The starting design is a 79-residue helical minibinder, set against a phosphatidylglycerol/phosphatidylinositol transfer protein from Agaricomycetidae.

Target sequence: MKFSFSTASLSLLLGSISALSQSIRIGFPSDGASVHAGSKLTVEVDRPDTLTGSTEVAVVIALNSCHNTTCIPPKDILGSILYNGPYNPQFQSTAPPSKPPHQNFTVTIPSAIGKGRAQLAVFHVSLVGAGPEPITEIKNVTLNVL

Starting design: DEEELKILKKSRENMRENTDILFDLQDSEKEEDKKLRAEAFEGMKRTFKDFMKQVSSEALKDKFKKDIAGIILERVQQQ

This is the structural model for those sequences.
């Protein structure tokens, strides 16, 4: 009994941070960060370790001004596409040991973007994972455009 | 290379056809539709694997990955 539950407990522990095996997160910038229109921005897209491997395909990184009102969910409108292309997360030898596999993208914040709150969104596609369908997800943070 | 461009075009069309099946049937409880969705996803994985084996151009591999994301995003945003 205990050993069966030990195996299930190990899987549940990994599954209790349930986004880790099939999900990305935005490691940088932080939610609420301030950025300048027209400036370069590093976007870190983390792919935490998984019990099952995945074949990564691509991400789309986008930025949409909230126009000083309620922000439109990224699934409805992404805004300006800052990156669309391959995603190849790697452990970085120069990164802290606790940092998960990730890829950094240097993007340019559009100079014409509206000031104030904006949604930075990352759409993620993977064709290999634990589930019976592709992994598709959008993660986002809110930025303050100066 | 024109031959690899033809492979890209065919692979992109296959990817779109399978993606459409996957999303068109996403809410069906019918077992036959669940099977069709599973087959469509296997087709997507096979198409991707075969393309990456057949094509040597890194630029075309990157283009295919970009095209896949675009195809799928279009369907996600229609929901």
């Amino acid at each position: 009994m205990k050993f069966s539950f030990s195996t299930a407990s190990l899987s549940l522990l990994l599954g209790s941070i349930s986004a880790l095996s099939q999900s990305i997160r935005i490691g940088f910038p932080s939610d609420g960060a301030s950025v300048h229109a027209g400036s370069k921005l590093t976007v870190e897209v983390d792919r935490p370790d998984t019990l099952t491997g995945s074949t990564e395909v691509a991400v789309v990184i986008a930025l949409n001004s909230c126009h000083n009102t309620t922000c439109i969910p990224p699934k409805d409108i992404l805004g300006s596409i800052l990156y669309n292309g391959p995603y190849n997360p790697q452990f970085q030898s120069t990164a802290p040991p606790s940092k998960p596999p990730h890829q950094n993208f240097t993007v340019t914040i559009p100079s014409a973007i509206g000031k104030g709150r904006a949604q930075l969104a990352v759409f993620h596609v993977s064709l290999v994972g634990a589930g019976p369908e592709p992994i598709t997800e959008i993660k986002n943070v809110t930025l303050n455009v100066l | 290379d024109e031959e690899e461009l033809k492979i890209l075009k065919k692979s992109r069309e296959n990817m779109r056809e399978n993606t459409d099946i996957l999303f068109d049937l996403q809410d069906s409880e019918k077992e036959e539709d669940k099977k069709l969705r599973a087959e469509a996803f296997e087709g997507m994985k096979r198409t991707f694997k075969d393309f990456m084996k057949q094509v040597s151009s890194e630029a075309l591999k990157d283009k295919f990955k970009k095209d896949i994301a675009g195809i799928i995003l279009e369907r996600v945003q229609q929901q």

The structures and all changes in binding described here come from computational prediction, and none has been measured.

Binder helix 2 lays Phe41, Met44, Lys45 and Phe48 along a surface formed by target Thr55, Val57, Leu127 and the Pro132–Pro134 loop, and its Arg37 makes a salt bridge with target Glu133. Helix 3 runs from target Pro86, Asn84 and Val57 to Phe123 and Leu78. Helix 1 reaches target Pro134 through Leu22. Each candidate is compared with its parent, the best design so far.

## Candidate 1

D62Q+V76A alters both ends of helix 3, where Asp62 touches target Pro86 and Val76 touches target Phe123. The modelled interaction gets much weaker. Both replacements keep those partners, while binder Met44 and Ile72 gain packing on target Leu127 and Val125. The contacts do not explain the loss.

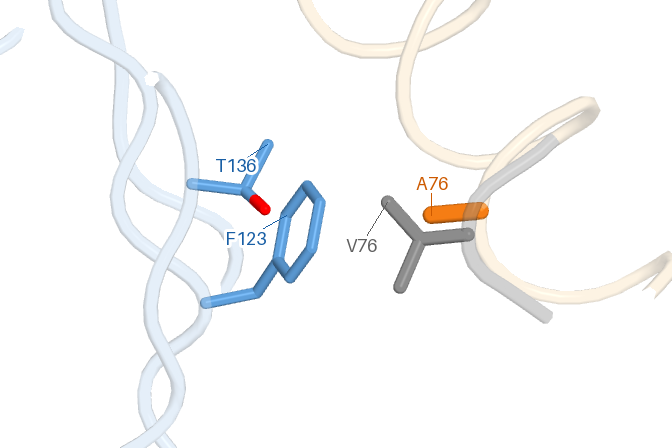
V76A near target Phe123 and Thr136, with the old side chain gray, the new one orange and target residues blue. Here and below, any dashes link polar atoms that lie close in one sampled model; the text counts only contacts that most of the models share.

## Candidate 2

R37L+I72K replaces the arginine paired with target Glu133 and an isoleucine that only grazes target Phe123, Val125, Leu127 and Thr136. This candidate is expected to be a far weaker binder. Leu37 finds no lasting partner, and Lys72 lies on target Phe123 and Val125, hydrogen bonding to the Ser126 backbone. The binder shifts, loosening its hold on the Pro132–Pro134 loop. Losing the salt bridge and placing a charge among nonpolar residues may both contribute.

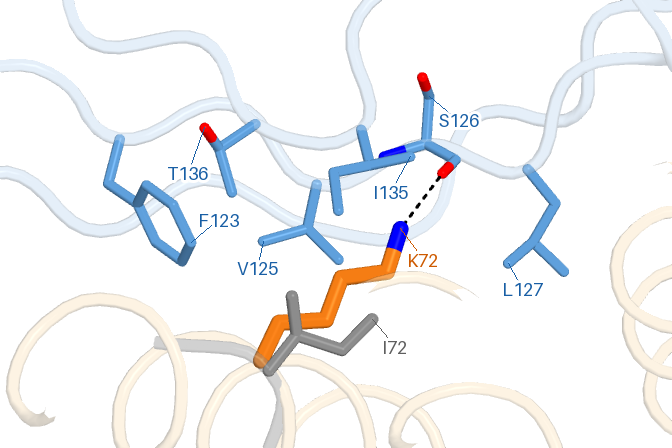
I72K beside target Phe123, Val125, Ser126 and Leu127.

## Candidate 3

F41Y+I72K pairs the same lysine with a mutation of Phe41, which contacts target Leu127 and Pro132–Pro134. The modelled interaction weakens sharply. Tyr41 hydrogen bonds to the target Val128 backbone but leaves Leu127 and Pro134, and binder Leu22 also loses Pro134 as the pose moves. Lys72 again meets target Phe123 and Val125. Since the shift recurs with Arg37 intact, the lysine is a suspect.

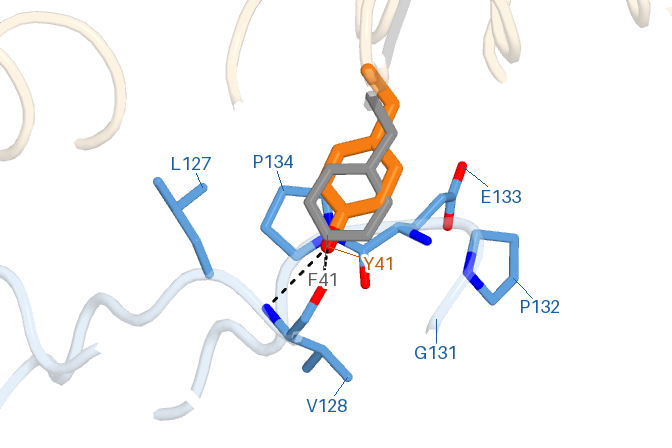
F41Y with target Leu127, Val128 and Pro132–Pro134.

## Candidate 4

In K10E+K66R+V76F, Lys10 has no steady target partner, Lys66 rests on target Asn84, and Val76 on target Phe123. The modelled interaction is essentially unchanged, and the parent stays. Glu10 makes no steady contact either, Arg66 adds target Gly85, and Phe76 adds target Lys75. Position 76 seems to have room for a ring, though the extra contacts bring no net gain.

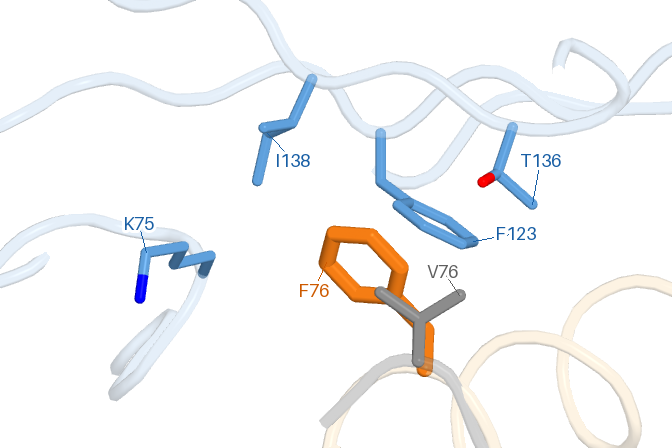
V76F near target Lys75, Phe123 and Thr136.

## Candidate 5

I72Y+Q77G changes two lightly engaged residues: Ile72, over target Phe123 and Val125, and Gln77, beside the target's Pro74–Leu78 stretch. A much weaker binder is predicted. Tyr72 packs against target Phe123, Val125 and Thr136, but the binder moves and its Leu73 loses target Leu78. Gly77 has no stable contact. The ring may wedge helix 3 out of place, and glycine may destabilize the helix end.

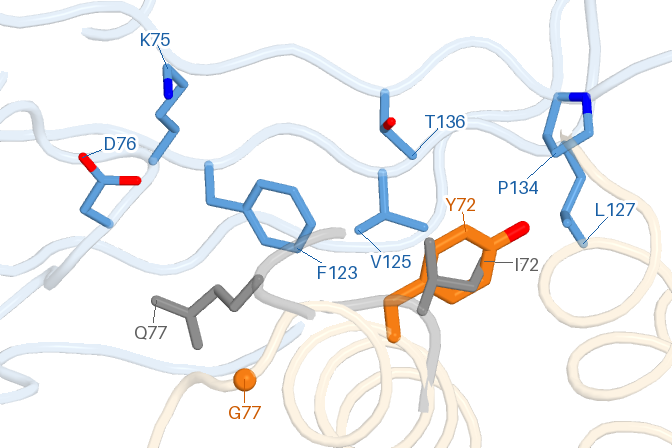
I72Y+Q77G with target Lys75, Asp76, Phe123, Val125 and Thr136.

## Candidate 6

F41L+Q77S removes the ring spanning target Leu127 and Pro132–Pro134, along with the glutamine skimming target Pro74–Leu78. The modelled interaction becomes far weaker. Leu41 holds only target Pro132, and Ser77 has no steady partner. A new hydrogen bond from binder Lys45 to the target Val128 backbone does not compensate. Leucine probably covers too little of this broad patch.

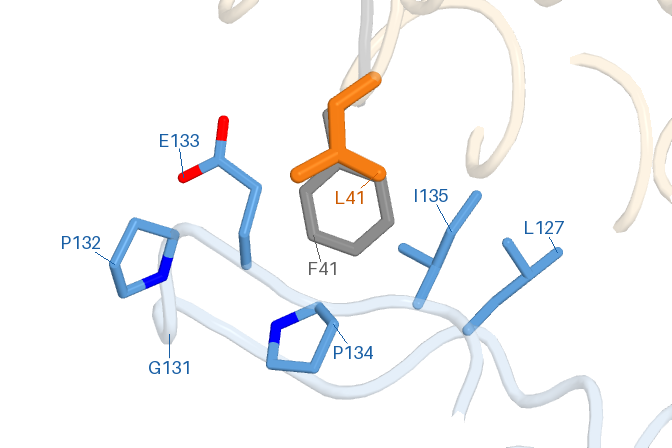
F41L beside target Leu127 and Pro132–Pro134.

## Candidate 7

M15Q+M44F+K66M mutates Met15, which brushes target Leu127, Met44 on target Pro134, and Lys66 on target Asn84. The result is expected to be a considerably weaker binder. Gln15 loses touch with the target, Phe44 packs on Leu127 instead of Pro134, and Met66 keeps Asn84. Disturbed packing between the binder's helices or the lost charge could be responsible, but the three mutations cannot be separated.

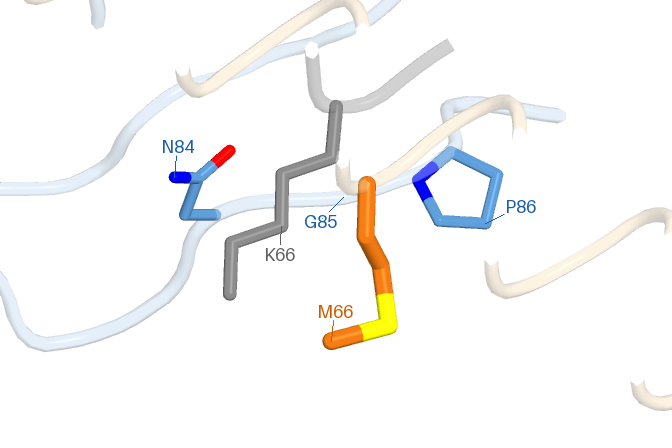
K66M next to target Asn84, Gly85 and Pro86.

## Candidate 8

K65M+I72L replaces Lys65, which lies across target Val57 and Pro86, and Ile72, loosely over target Phe123 and Val125. The modelled interaction gets drastically weaker, and the binder has no reliable placement. There are thus no new contacts to interpret. Even a swap between isomers changes side-chain shape, which might matter at 72, but Met65 could equally be the cause.

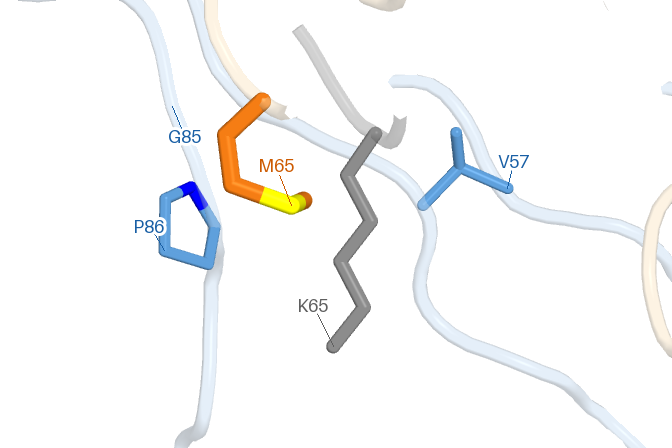
K65M with target Val57, Gly85 and Pro86.

## Candidate 9

M15I+I68Y+A69H changes Met15 near target Leu127, Ile68 on target Val57, and Ala69, which lightly meets target Ala58, Val60, Asn84, Phe123 and Val125. This is expected to be a much weaker binder. Its position on the target is uncertain. An alanine with so many close neighbours may have little spare room, so adjacent rings at 68 and 69 could prevent helix 3 from seating.

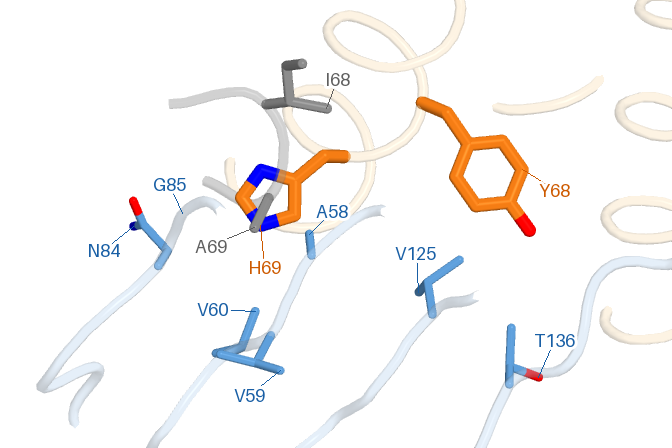
A69H and I68Y near target Ala58, Val60, Asn84 and Val125.

## Candidate 10

K66Y+A69P acts on Lys66, against target Asn84, and on Ala69, facing target Ala58 and Val60. The modelled interaction falls off steeply, leaving no dependable pose. Proline lacks the backbone NH needed within a helix and probably distorts helix 3, although Tyr66 may share the cost.

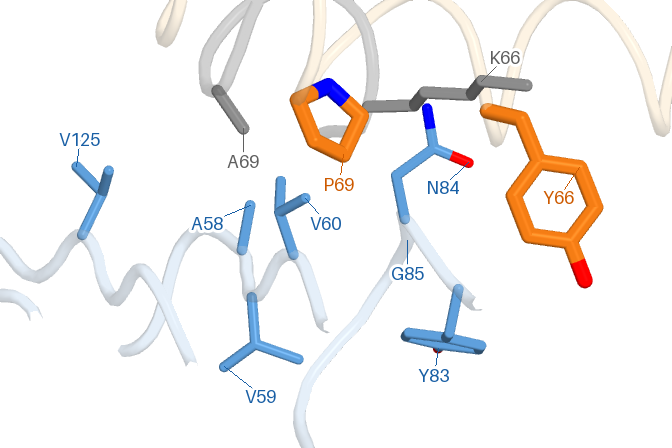
A69P and K66Y with target Ala58, Val60, Asn84 and Gly85.

## Candidate 11

K45F+D62N+I68Y replaces residues touching target Leu127, Pro86 and Val57, respectively. The prediction is for a far weaker binder. All three replacements retain those partners, and Phe45 also reaches target Gly129, so the contacts offer no clear explanation. Tyr68 is common to this candidate and candidate 9, hinting that a ring fits poorly there.

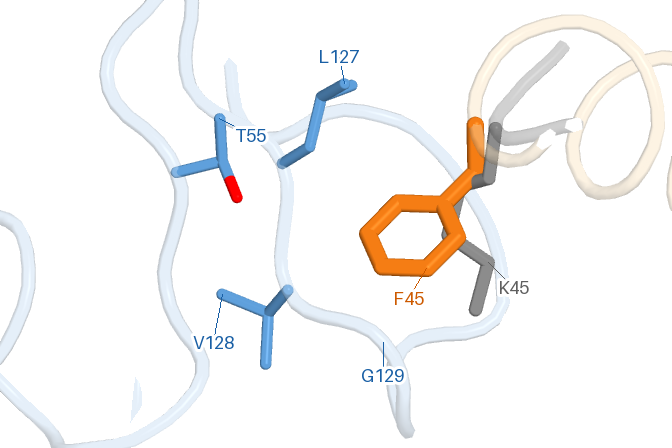
K45F beside target Thr55 and Leu127–Gly129.

## Candidate 12

K65E+A69R reverses the charge lying over target Val57 and Pro86 and lengthens the alanine facing target Ala58 and Val60. The modelled interaction is greatly weakened, and no convincing complex emerges. Histidine, proline and arginine at 69 have now each accompanied the loss of a defined pose. That suggests a need for a small, helix-friendly residue, though none was tested alone.

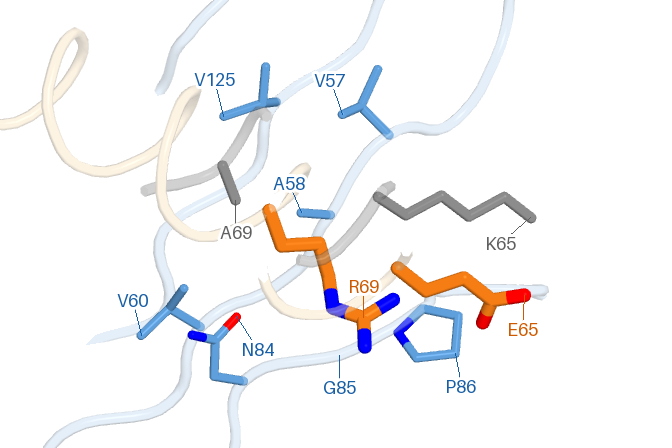
A69R and K65E with target Val57, Ala58, Val60 and Pro86.

## Candidate 13

F48L+I72W+Q77D mutates Phe48, which covers target Thr55, Val57 and Leu127, together with Ile72 near target Phe123 and Gln77 near target Asp76. A much weaker binder is expected, with no trustworthy placement. Leucine may underfill its site, tryptophan may crowd the target strands, and aspartate may repel target Asp76.

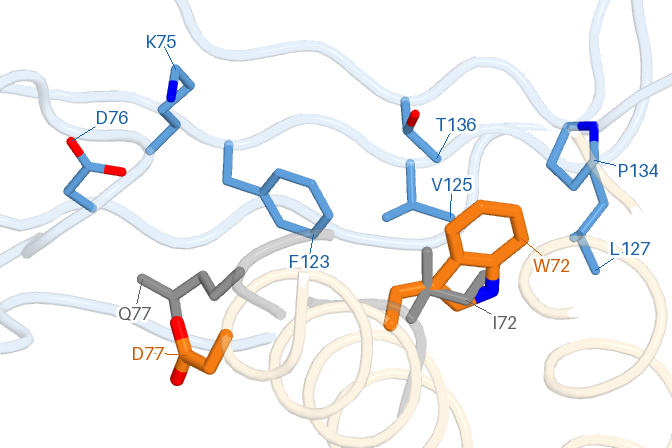
I72W and Q77D, overlaid on the parent's pose, near target Asp76, Phe123 and Val125.

## Candidate 14

L22F+I72A enlarges the helix 1 residue on target Pro134 and shortens the one grazing target Phe123, Val125, Leu127 and Thr136. The modelled interaction gets stronger, and this candidate becomes the parent.

Ala72 packs on target Phe123. Binder Phe22, Phe23 and Phe41 gather around target Ile135, with Phe41 leaving Glu133 and Pro134, while binder Met44 gains target Leu127. Alanine may let helix 3 settle where larger residues did not, and the aromatic cluster plausibly buries the nonpolar Ile135. Neither mutation can take the credit alone.

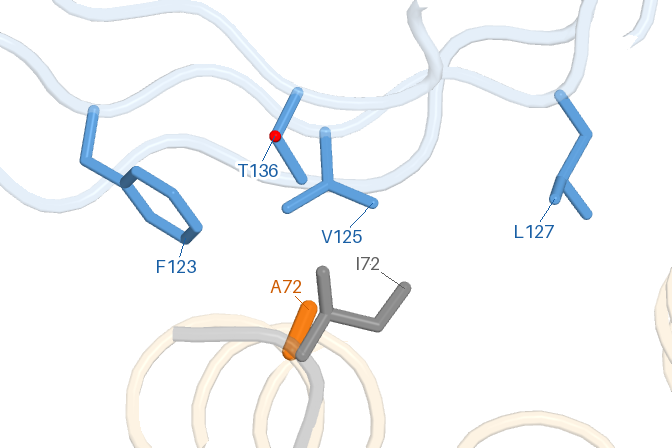
I72A with target Phe123, Val125, Leu127 and Thr136.

## Candidate 15

F41M+M44K+K45I rewrites the middle of helix 2. In the new parent, Phe41 and Met44 both contact target Leu127 and Ile135, and Lys45 hydrogen bonds to the target Gly129 backbone. The modelled interaction gets far weaker, and the pose is unresolved. Likely costs include the missing ring, a charge within a hydrophobic cluster, and isoleucine's lack of a side-chain hydrogen bond donor.

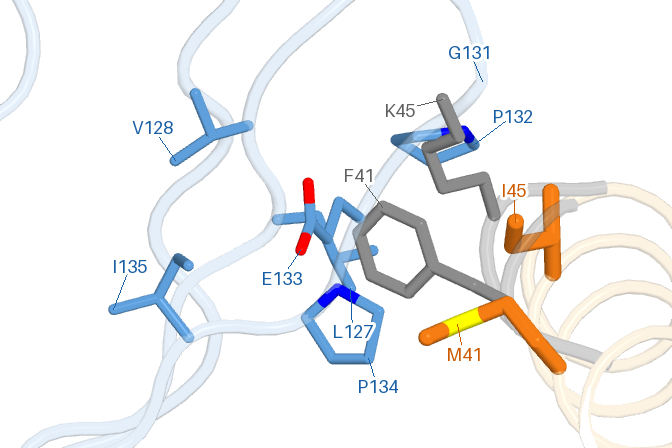
F41M and K45I near target Leu127, Val128, Pro132 and Ile135.

## Candidate 16

Q54K+K65S+K66R changes Gln54, which has no steady target contact, Lys65 on target Val57 and Pro86, and Lys66 on target Asn84 and Gly85. It is expected to be a stronger binder and takes over as parent.

Ser65 keeps target Pro86 and hydrogen bonds to the Val57 backbone. Arg66 rests on target Asn84, and Lys54 stays unengaged. A short hydroxyl side chain can meet a strand backbone at close range, which may distinguish serine from the longer methionine and glutamate tried earlier. Since Arg66 also appeared in the neutral candidate 4, Ser65 is the likeliest contributor, though it is not isolated.

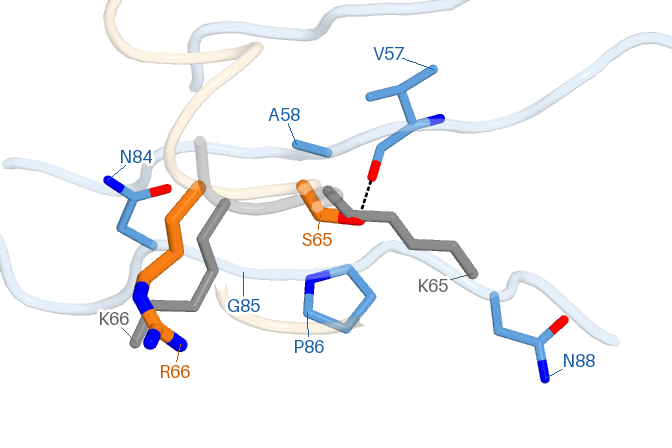
K65S and K66R with target Val57, Asn84, Gly85 and Pro86.

## Candidate 17

F48L+V76I alters Phe48, on target Thr55, Val57 and Leu127, and Val76, now on target Phe123 and Thr136. The modelled interaction weakens substantially. Ile76 preserves the valine's contacts, whereas Leu48 only skims the residues that the ring covered. The loss therefore probably comes from position 48, in keeping with candidate 13.

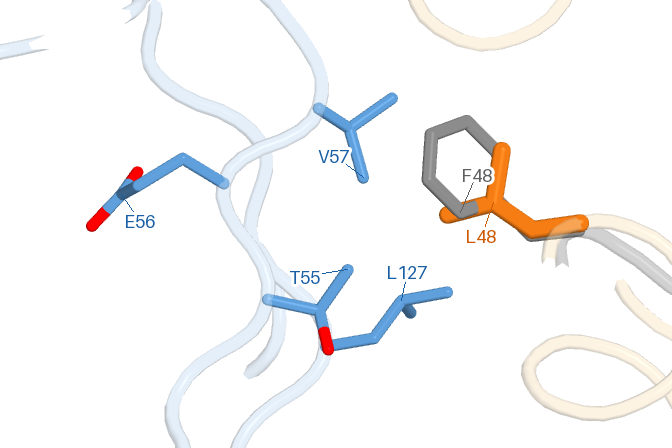
F48L beside target Thr55, Val57 and Leu127.

## Candidate 18

A38S+L73N puts polar residues in place of Ala38, just within reach of target Pro132, and Leu73, packed on target Leu78 and Phe123. This candidate is expected to be a far weaker binder, and its placement is unreliable. Asn73 seems the likelier cause, since a short amide is a poor match for a hydrophobic patch.

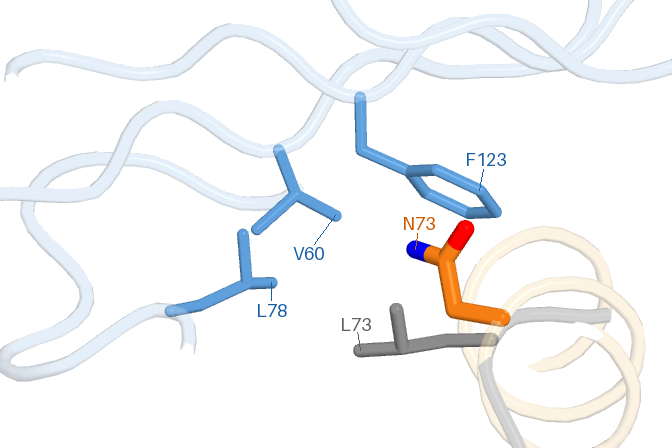
L73N, overlaid on the parent's pose, with target Val60, Leu78 and Phe123.

## Candidate 19

F23H+I68F+A72L replaces Phe23 on target Ile135, Ile68 on target Val57, and Ala72 on target Phe123. The modelled interaction becomes much weaker. His23 makes no lasting contact, Phe68 adds target Leu127, and Leu72 meets target Val125, Ile135 and Thr136. Binder Ser65 and Val76 lose their packing on target Pro86 and Thr136, respectively. Bulk in the middle of helix 3 may lift its ends, while histidine thins the cluster around Ile135.

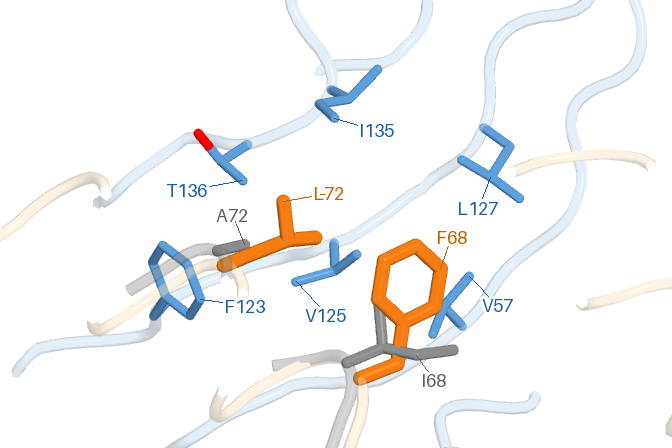
A72L and I68F with target Val57, Phe123, Val125, Leu127 and Ile135.

## What the predictions favor

The best design overall is candidate 16, which carries L22F+Q54K+K65S+K66R+I72A relative to the start. It is expected to be a stronger binder than the starting design, and its interface is predicted with confidence.

Final design: DEEELKILKKSRENMRENTDIFFDLQDSEKEEDKKLRAEAFEGMKRTFKDFMKKVSSEALKDKFSRDIAGIALERVQQQ

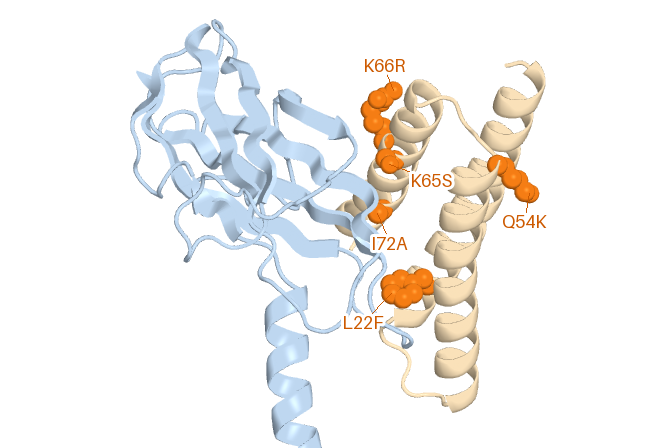
The final complex, with the target pale blue, the binder pale orange and side chains that differ from the start as orange spheres.

Because every candidate combines mutations, preferences at single positions are inferences. The predictions favor a hydrophobic, largely aromatic face on helices 1 and 2. Binder Phe22, Phe23, Phe41 and Met44 surround target Ile135, with the last two also covering Leu127. Binder Phe48 spans target Thr55, Val57 and Leu127, and Lys45 donates a hydrogen bond to the target Gly129 backbone.

On helix 3, they favor compact side chains facing the target's strands: serine at 65 to meet the Val57 backbone, isoleucine at 68 on Val57, and alanine at 69 and 72. At one end, binder Asp62 and a basic residue at 66 sit by target Pro86 and Asn84. At the other, binder Leu73 covers target Leu78 and Phe123, supported by Val76, a position that appears to tolerate a larger nonpolar residue.

The modelled results argue against replacing the phenylalanines at 41 and 48, putting rings at 68, adding bulk or charge at 69 and 72, placing proline within helix 3, or making 23, 44 or 73 polar. Above all, they favor broad nonpolar coverage of target Leu127 and Ile135 beside a closely seated helix 3, over extra contacts that disturb this fit.